A phenylalanine on a loop marks one end of this site, which runs along a helix offering methionine and leucine side chains next to a pair of glutamates. The target is a carrier domain-containing protein from a Myxococcales bacterium, and the binder is a 74-residue minibinder that meets it with two helices.

Target sequence: MPLKTGGGSSPERLAEIHSDLVMILRDHCELPGDWAPSTRLQADLGLDSMGLLNFALEVENHFQVFLNEPPDQPPETLREVAELVAQALDSLA

Starting binder: NPSEKEKEKLKKIIIDMAYETYREIRNEQMELIIKLEEGEEEEDEEAKELIKLLRELLRELFKAFKKILEILDQ

All the structures and effects here come from computational prediction, and nothing is measured. Every swap is on the binder, and each step is made on, and compared with, the current lead.

We begin with L69->D, and the predicted effect is very unfavorable for binding. L69, on helix 2, rests against target M50, while the variant cannot be placed reliably. A charged carboxylate is probably a poor partner for that greasy side chain.

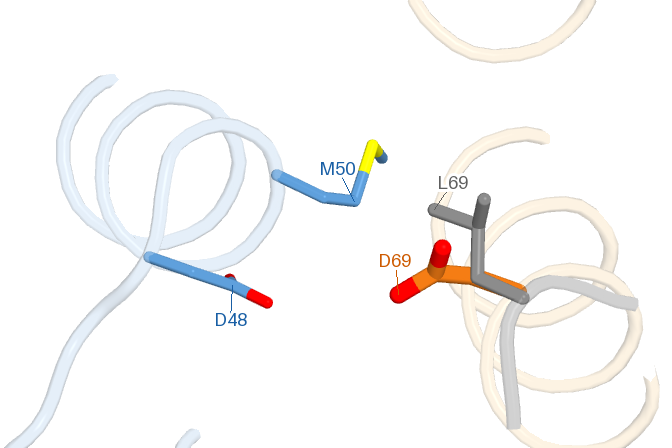
L69->D overlaid on the earlier pose near target D48 and M50, with the old side chain gray, the new one orange and target residues blue. The close-ups each come from a single predicted structure, whose polar contacts are dashed; only those that persist from model to model count as bonds in the text.

The model suggests that Y19->F with L58->E leaves affinity far lower than before. Y19 on helix 1 touches target L53, and L58 on helix 2 touches target L57. No trustworthy pose emerges. Putting an acid against a leucine looks costly, but the lost tyrosine hydroxyl could matter too.

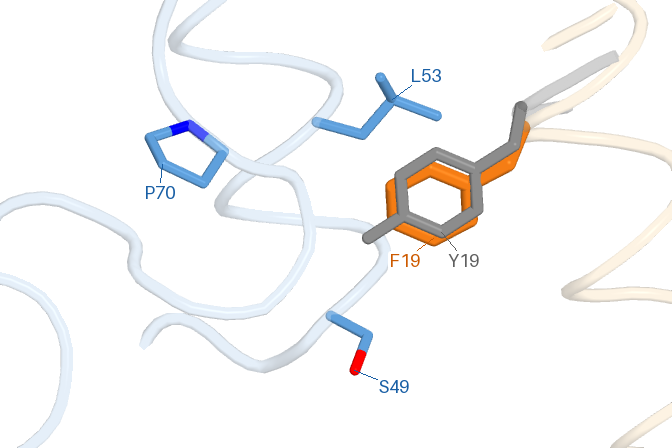
Y19->F with target S49, L53 and P70.

Carrying R26->Q and F62->R, the design is expected to be a much weaker binder. R26 lies against target F66 and hydrogen-bonds to the backbone of target L67, while F62 covers target M50, L53, N54 and L57. The variant's placement is uncertain, plausibly because a charge lands in that largely nonpolar patch.

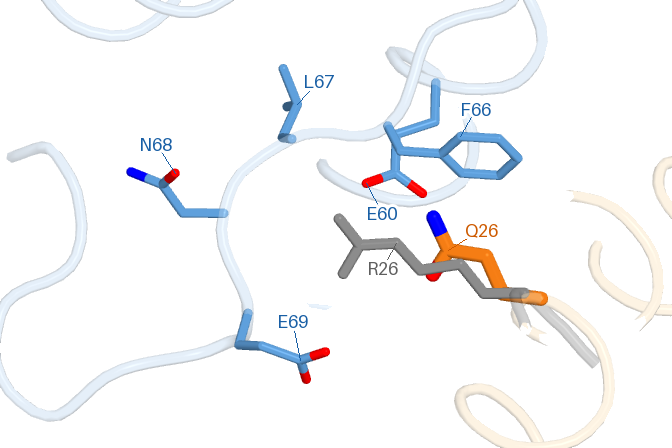
R26->Q overlaid on the earlier pose, with target E60, F66 and L67.

Try Y22->D, R26->K and K52->Q together, and modelled binding rises. D22 keeps the contact with target L53 but gives up tyrosine's hydrogen bond to target E60. K26 trades arginine's loop contacts for a salt bridge to that glutamate, and Q52 hydrogen-bonds to target Q64, where lysine had no steady partner. The new polar pairs may outweigh the losses. All three swaps go into the lead.

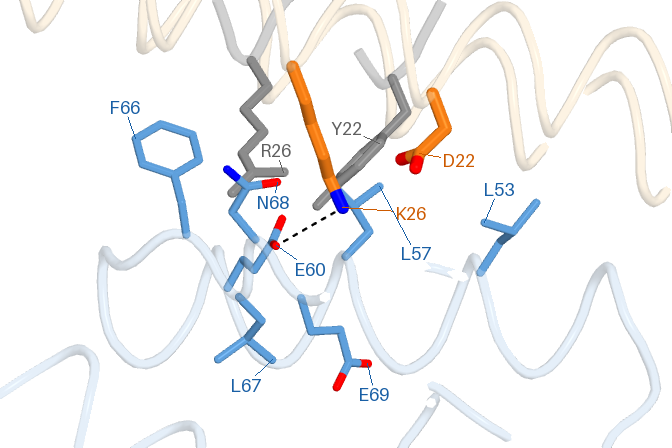
R26->K and Y22->D among target L53, L57, E60 and F66.

Following D22->L, K26->H and M30->Y, the target is predicted to be bound far worse. These helix 1 positions supply contacts with target L53, E60 and F66, respectively, and the variant has no dependable pose. Histidine, shorter and mostly neutral, is unlikely to keep the salt bridge, though any of the three could be responsible.

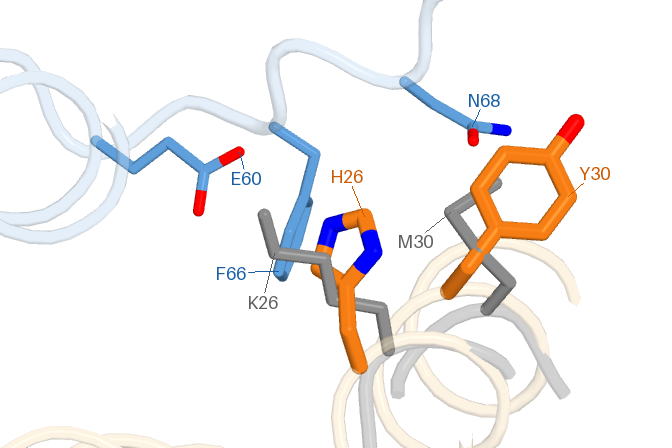
M30->Y and K26->H overlaid on the earlier pose, near target E60, F66 and N68.

Next is K66->M, which helps computed binding. In the current lead this helix 2 lysine only grazes target M50, whereas methionine settles against both target M50 and N54. Binder R55 also gains a hydrogen bond to target N61. A flexible, uncharged chain seems to suit this nonpolar spot, and M66 is kept.

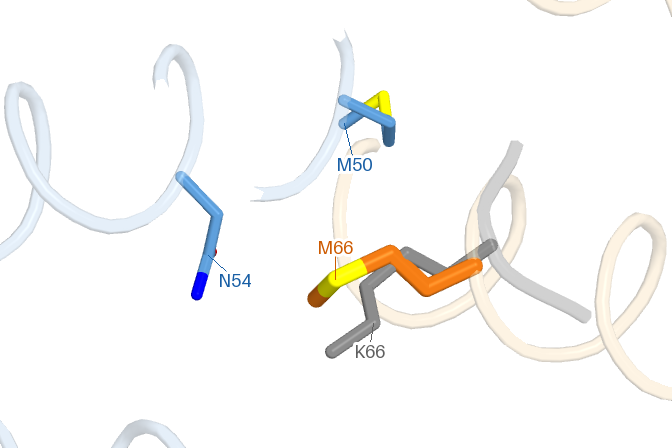
K66->M beside target M50 and N54.

For D22->Y, R23->L and F62->I, the predicted effect is favorable. The restored tyrosine spans target L53, L57 and E60 and hydrogen-bonds to the glutamate, while K26 gains a bond to the backbone of target L67. I62 keeps phenylalanine's contacts except target M50, which picks up binder I15 and loses binder F65. Position 23 has no steady contact either way. Tyrosine's reach is an appealing explanation, but it isn't isolated. This becomes the current lead.

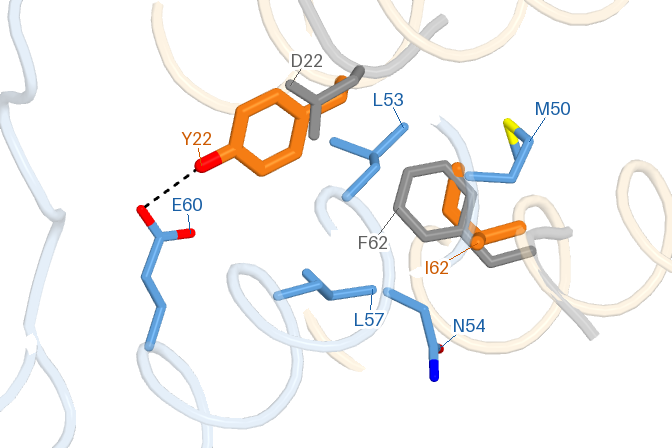
F62->I and D22->Y against target M50, L53, N54, L57 and E60.

According to the model, R59->N, M66->Y and L69->F leave affinity much lower. On helix 2, N59 exchanges a salt bridge with target E58 for a hydrogen bond to target N61. Both aromatics retain their predecessors' partners around target M50, but binder Q52 and R55 let go of target Q64, and I62 of target N54. The lost charge pair or the bulkier rings may be shifting the helix.

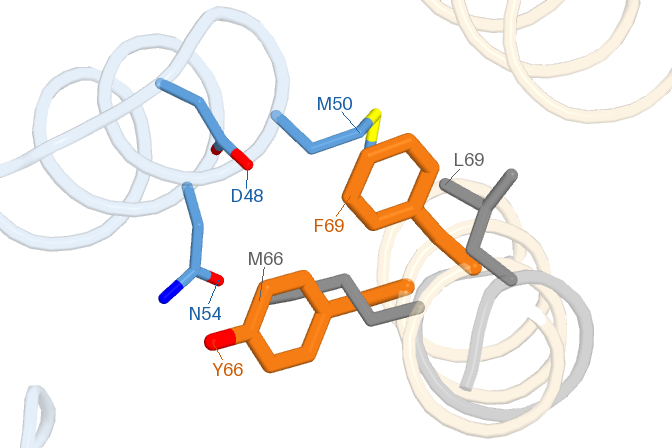
M66->Y and L69->F around target D48, M50 and N54.

With Y19->R, Q29->Y and R55->N, the design is probably a far weaker binder, as modelled. Y19 and Q29 touch target L53 and F66. R55 does more, hydrogen-bonding to target N61 and the backbone of target E60 and V65, and lying along target Q64 and F66. Asparagine seems too short for all that, though without a reliable pose this is conjecture.

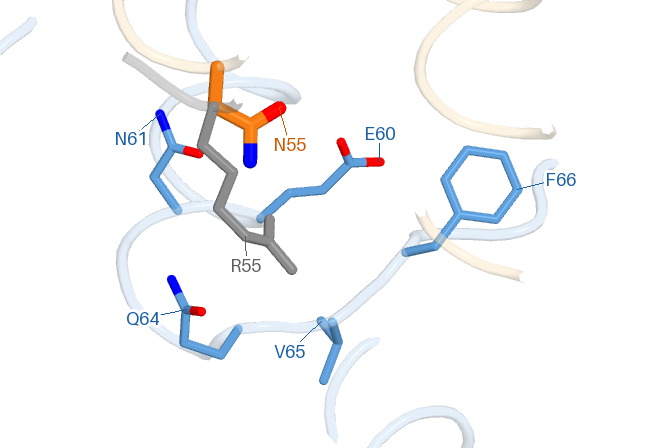
R55->N with target E60, N61, Q64, V65 and F66.

Make I15->L, Q29->M and R59->K, and predicted binding drops sharply. Each keeps its partner: target M50, F66 and E58, respectively. Binder I62 gains target M50 and Q52 loses its bond to target Q64, but the contacts don't explain so large a fall.

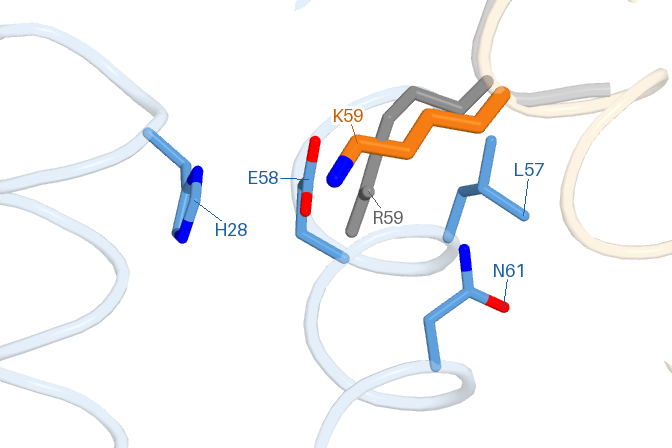
R59->K near target L57, E58 and N61.

After L58->K, the model expects the target to be bound less well. Lysine forms a salt bridge with target E60 but abandons leucine's contact with target L57. Binder Q52 and R55 also lose contacts with the target's Q64, V65 and F66. The new charge pair apparently doesn't pay for the lost packing and loop contacts.

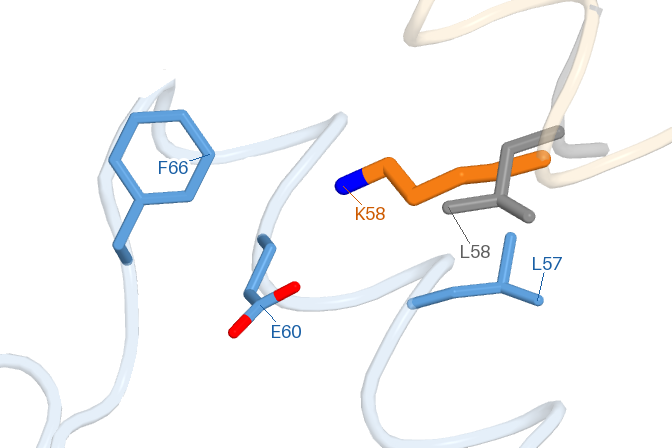
L58->K with target L57, E60 and F66.

Then come Y19->W, R55->H and R59->N, which badly hurt modelled binding. Tryptophan adds contacts with target S49 and P71, including a hydrogen bond to the serine. However, H55 merely touches target E60, and N59 reduces the target E58 salt bridge to a hydrogen bond. Binder K26 and Q52 lose their loop hydrogen bonds too. Removing both arginines likely costs more than the larger ring offers.

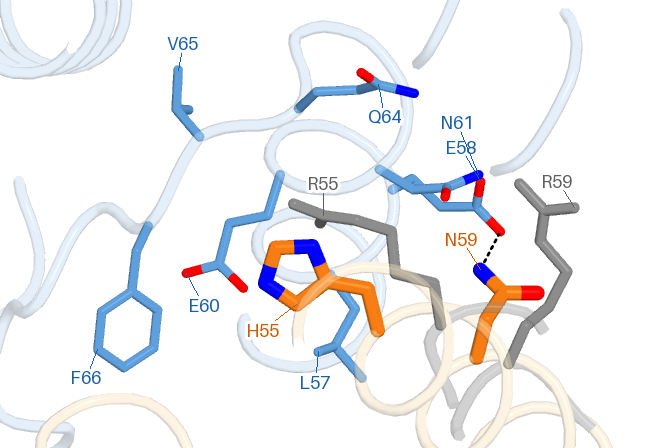
R55->H and R59->N facing target E58, E60, N61 and the Q64 to F66 loop.

For E37->Q with R59->K, the computed effect is unfavorable. Position 37, on helix 1, has no steady contact before or after. K59 only brushes target L57, E58 and N61, without arginine's salt bridge, which makes it the likelier cause.

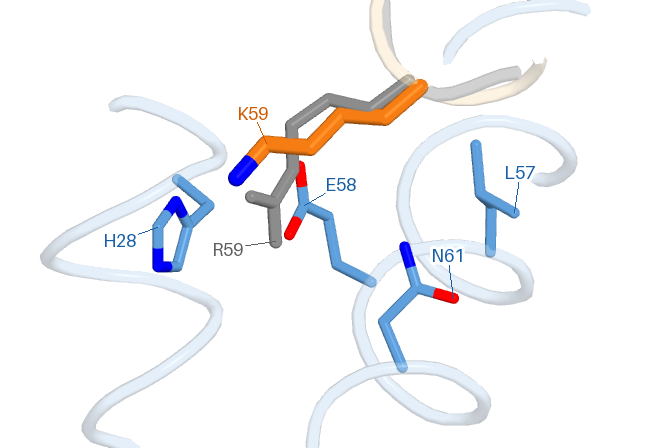
R59->K alongside target L57, E58 and N61.

The model suggests that E37->Q alone leaves affinity about where it was. Neither side chain engages the target, and the lead is unchanged. This points to R59->K as the cause of the previous drop: arginine's reach and forked tip may hold target E58 more reliably than lysine can.

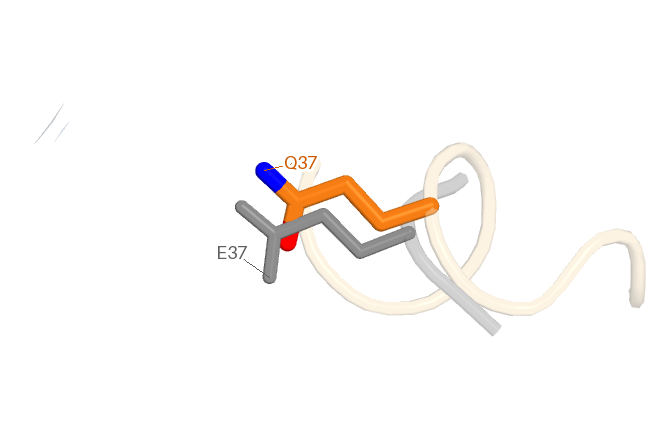
E37->Q, with no target residue close enough to draw.

Bearing Y19->R, R55->L and L58->M, the binder is predicted to be much weaker. R19 hardly reaches target L53, while M58 preserves the target L57 contact. L55 touches target L57 and N61, but its side chain cannot make arginine's hydrogen bonds. Helix 1 also loses contacts with target M50, F66 and L67, suggesting a looser fit at both ends of the site.

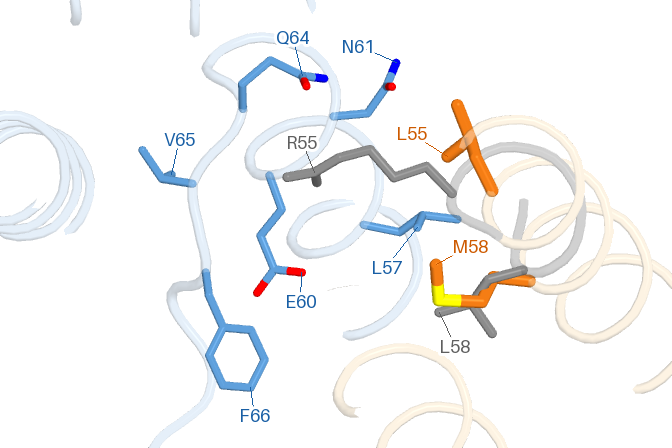
R55->L and L58->M with target L57, E60, N61 and F66.

Try Y22->H, M30->Q and Q52->S, and binding falls in the model. H22 retains only target L53, dropping L57 and E60. Q30 leaves target F66, S52 leaves target Q64, and binder K26 loses its loop contacts. Scattered gains, such as binder I51 meeting target F66, apparently don't compensate.

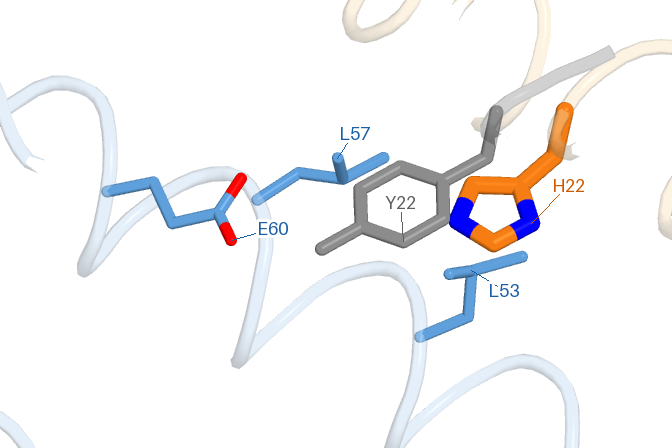
Y22->H beside target L53, L57 and E60.

Following I15->L, Y19->L and K26->E, the target should be bound worse, by prediction. The leucines keep target M50 and L53 and add target S49 and P71. E26 still touches target F66, but loses the backbone bond and puts a negative charge beside target E60. Repulsion in place of a salt bridge is the natural suspect.

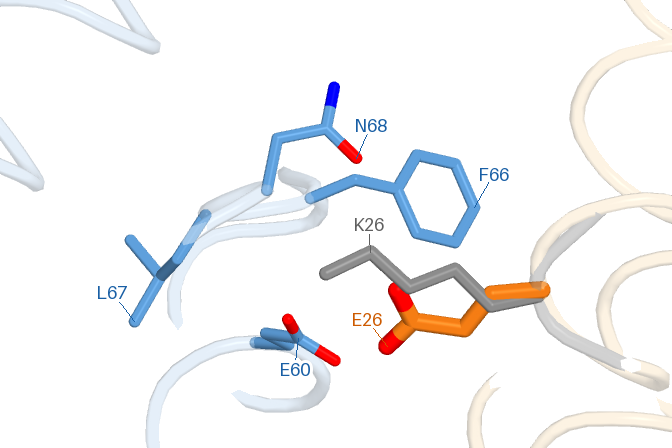
K26->E near target E60, F66, L67 and N68.

Now take I33->Q with E37->Q, which helps predicted binding. Q33, on helix 1, keeps isoleucine's contact with target F66 and extends to target L92, while Q37 now skims target S91 and L92. Since E37->Q was neutral alone, the longer reach at 33 probably matters, perhaps with help from Q37. Both swaps are kept.

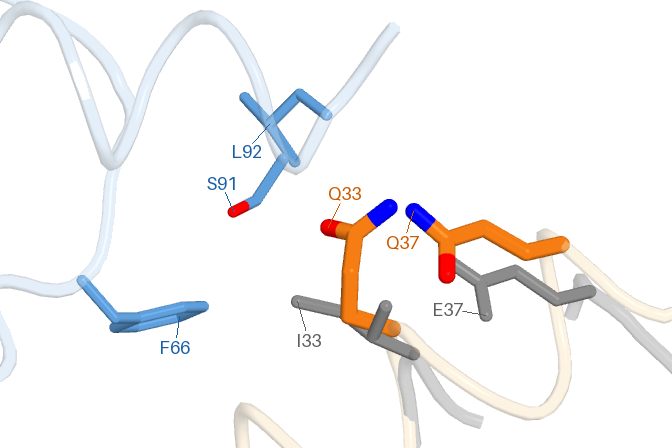
I33->Q and E37->Q with target F66, S91 and L92.

That design is the best overall, with a confidently modelled interface and far better predicted binding than the start. Its net changes are R23->L, R26->K, I33->Q, E37->Q, K52->Q, F62->I and K66->M.

Final binder: NPSEKEKEKLKKIIIDMAYETYLEIKNEQMELQIKLQEGEEEEDEEAKELIQLLRELLRELIKAFMKILEILDQ

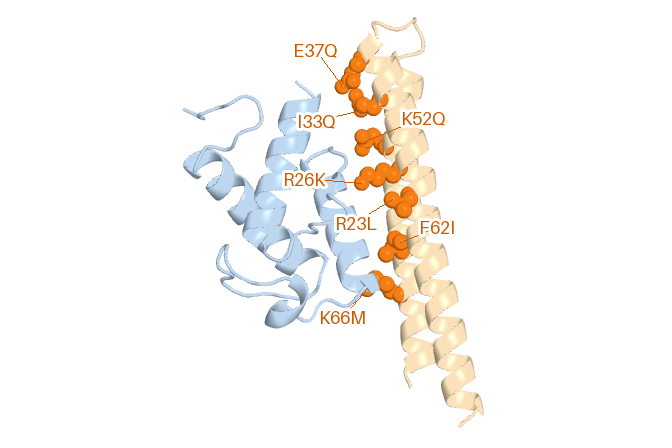
The final complex, with the target pale blue, the binder pale orange and side chains that differ from the start as orange spheres.

So what does this target want? The predictions favor nonpolar cover for target M50, L53 and L57, supplied by binder I15, A18, Y19, L58, I62, M66 and L69. Around target E60 they favor a hydrogen-bonding tyrosine at binder position 22 and a lysine at 26. They also favor arginines at 55, for the target's loop backbone, and at 59, for target E58. Binder Q29, M30 and Q33 surround target F66, while Q52 reaches target Q64.

They argue against charges at binder positions 58 and 69, and against lysine at 59 or 66. With less certainty, since those swaps came in groups, they also disfavor arginine at 19 or 62, an acid at 26, and shorter side chains at 55.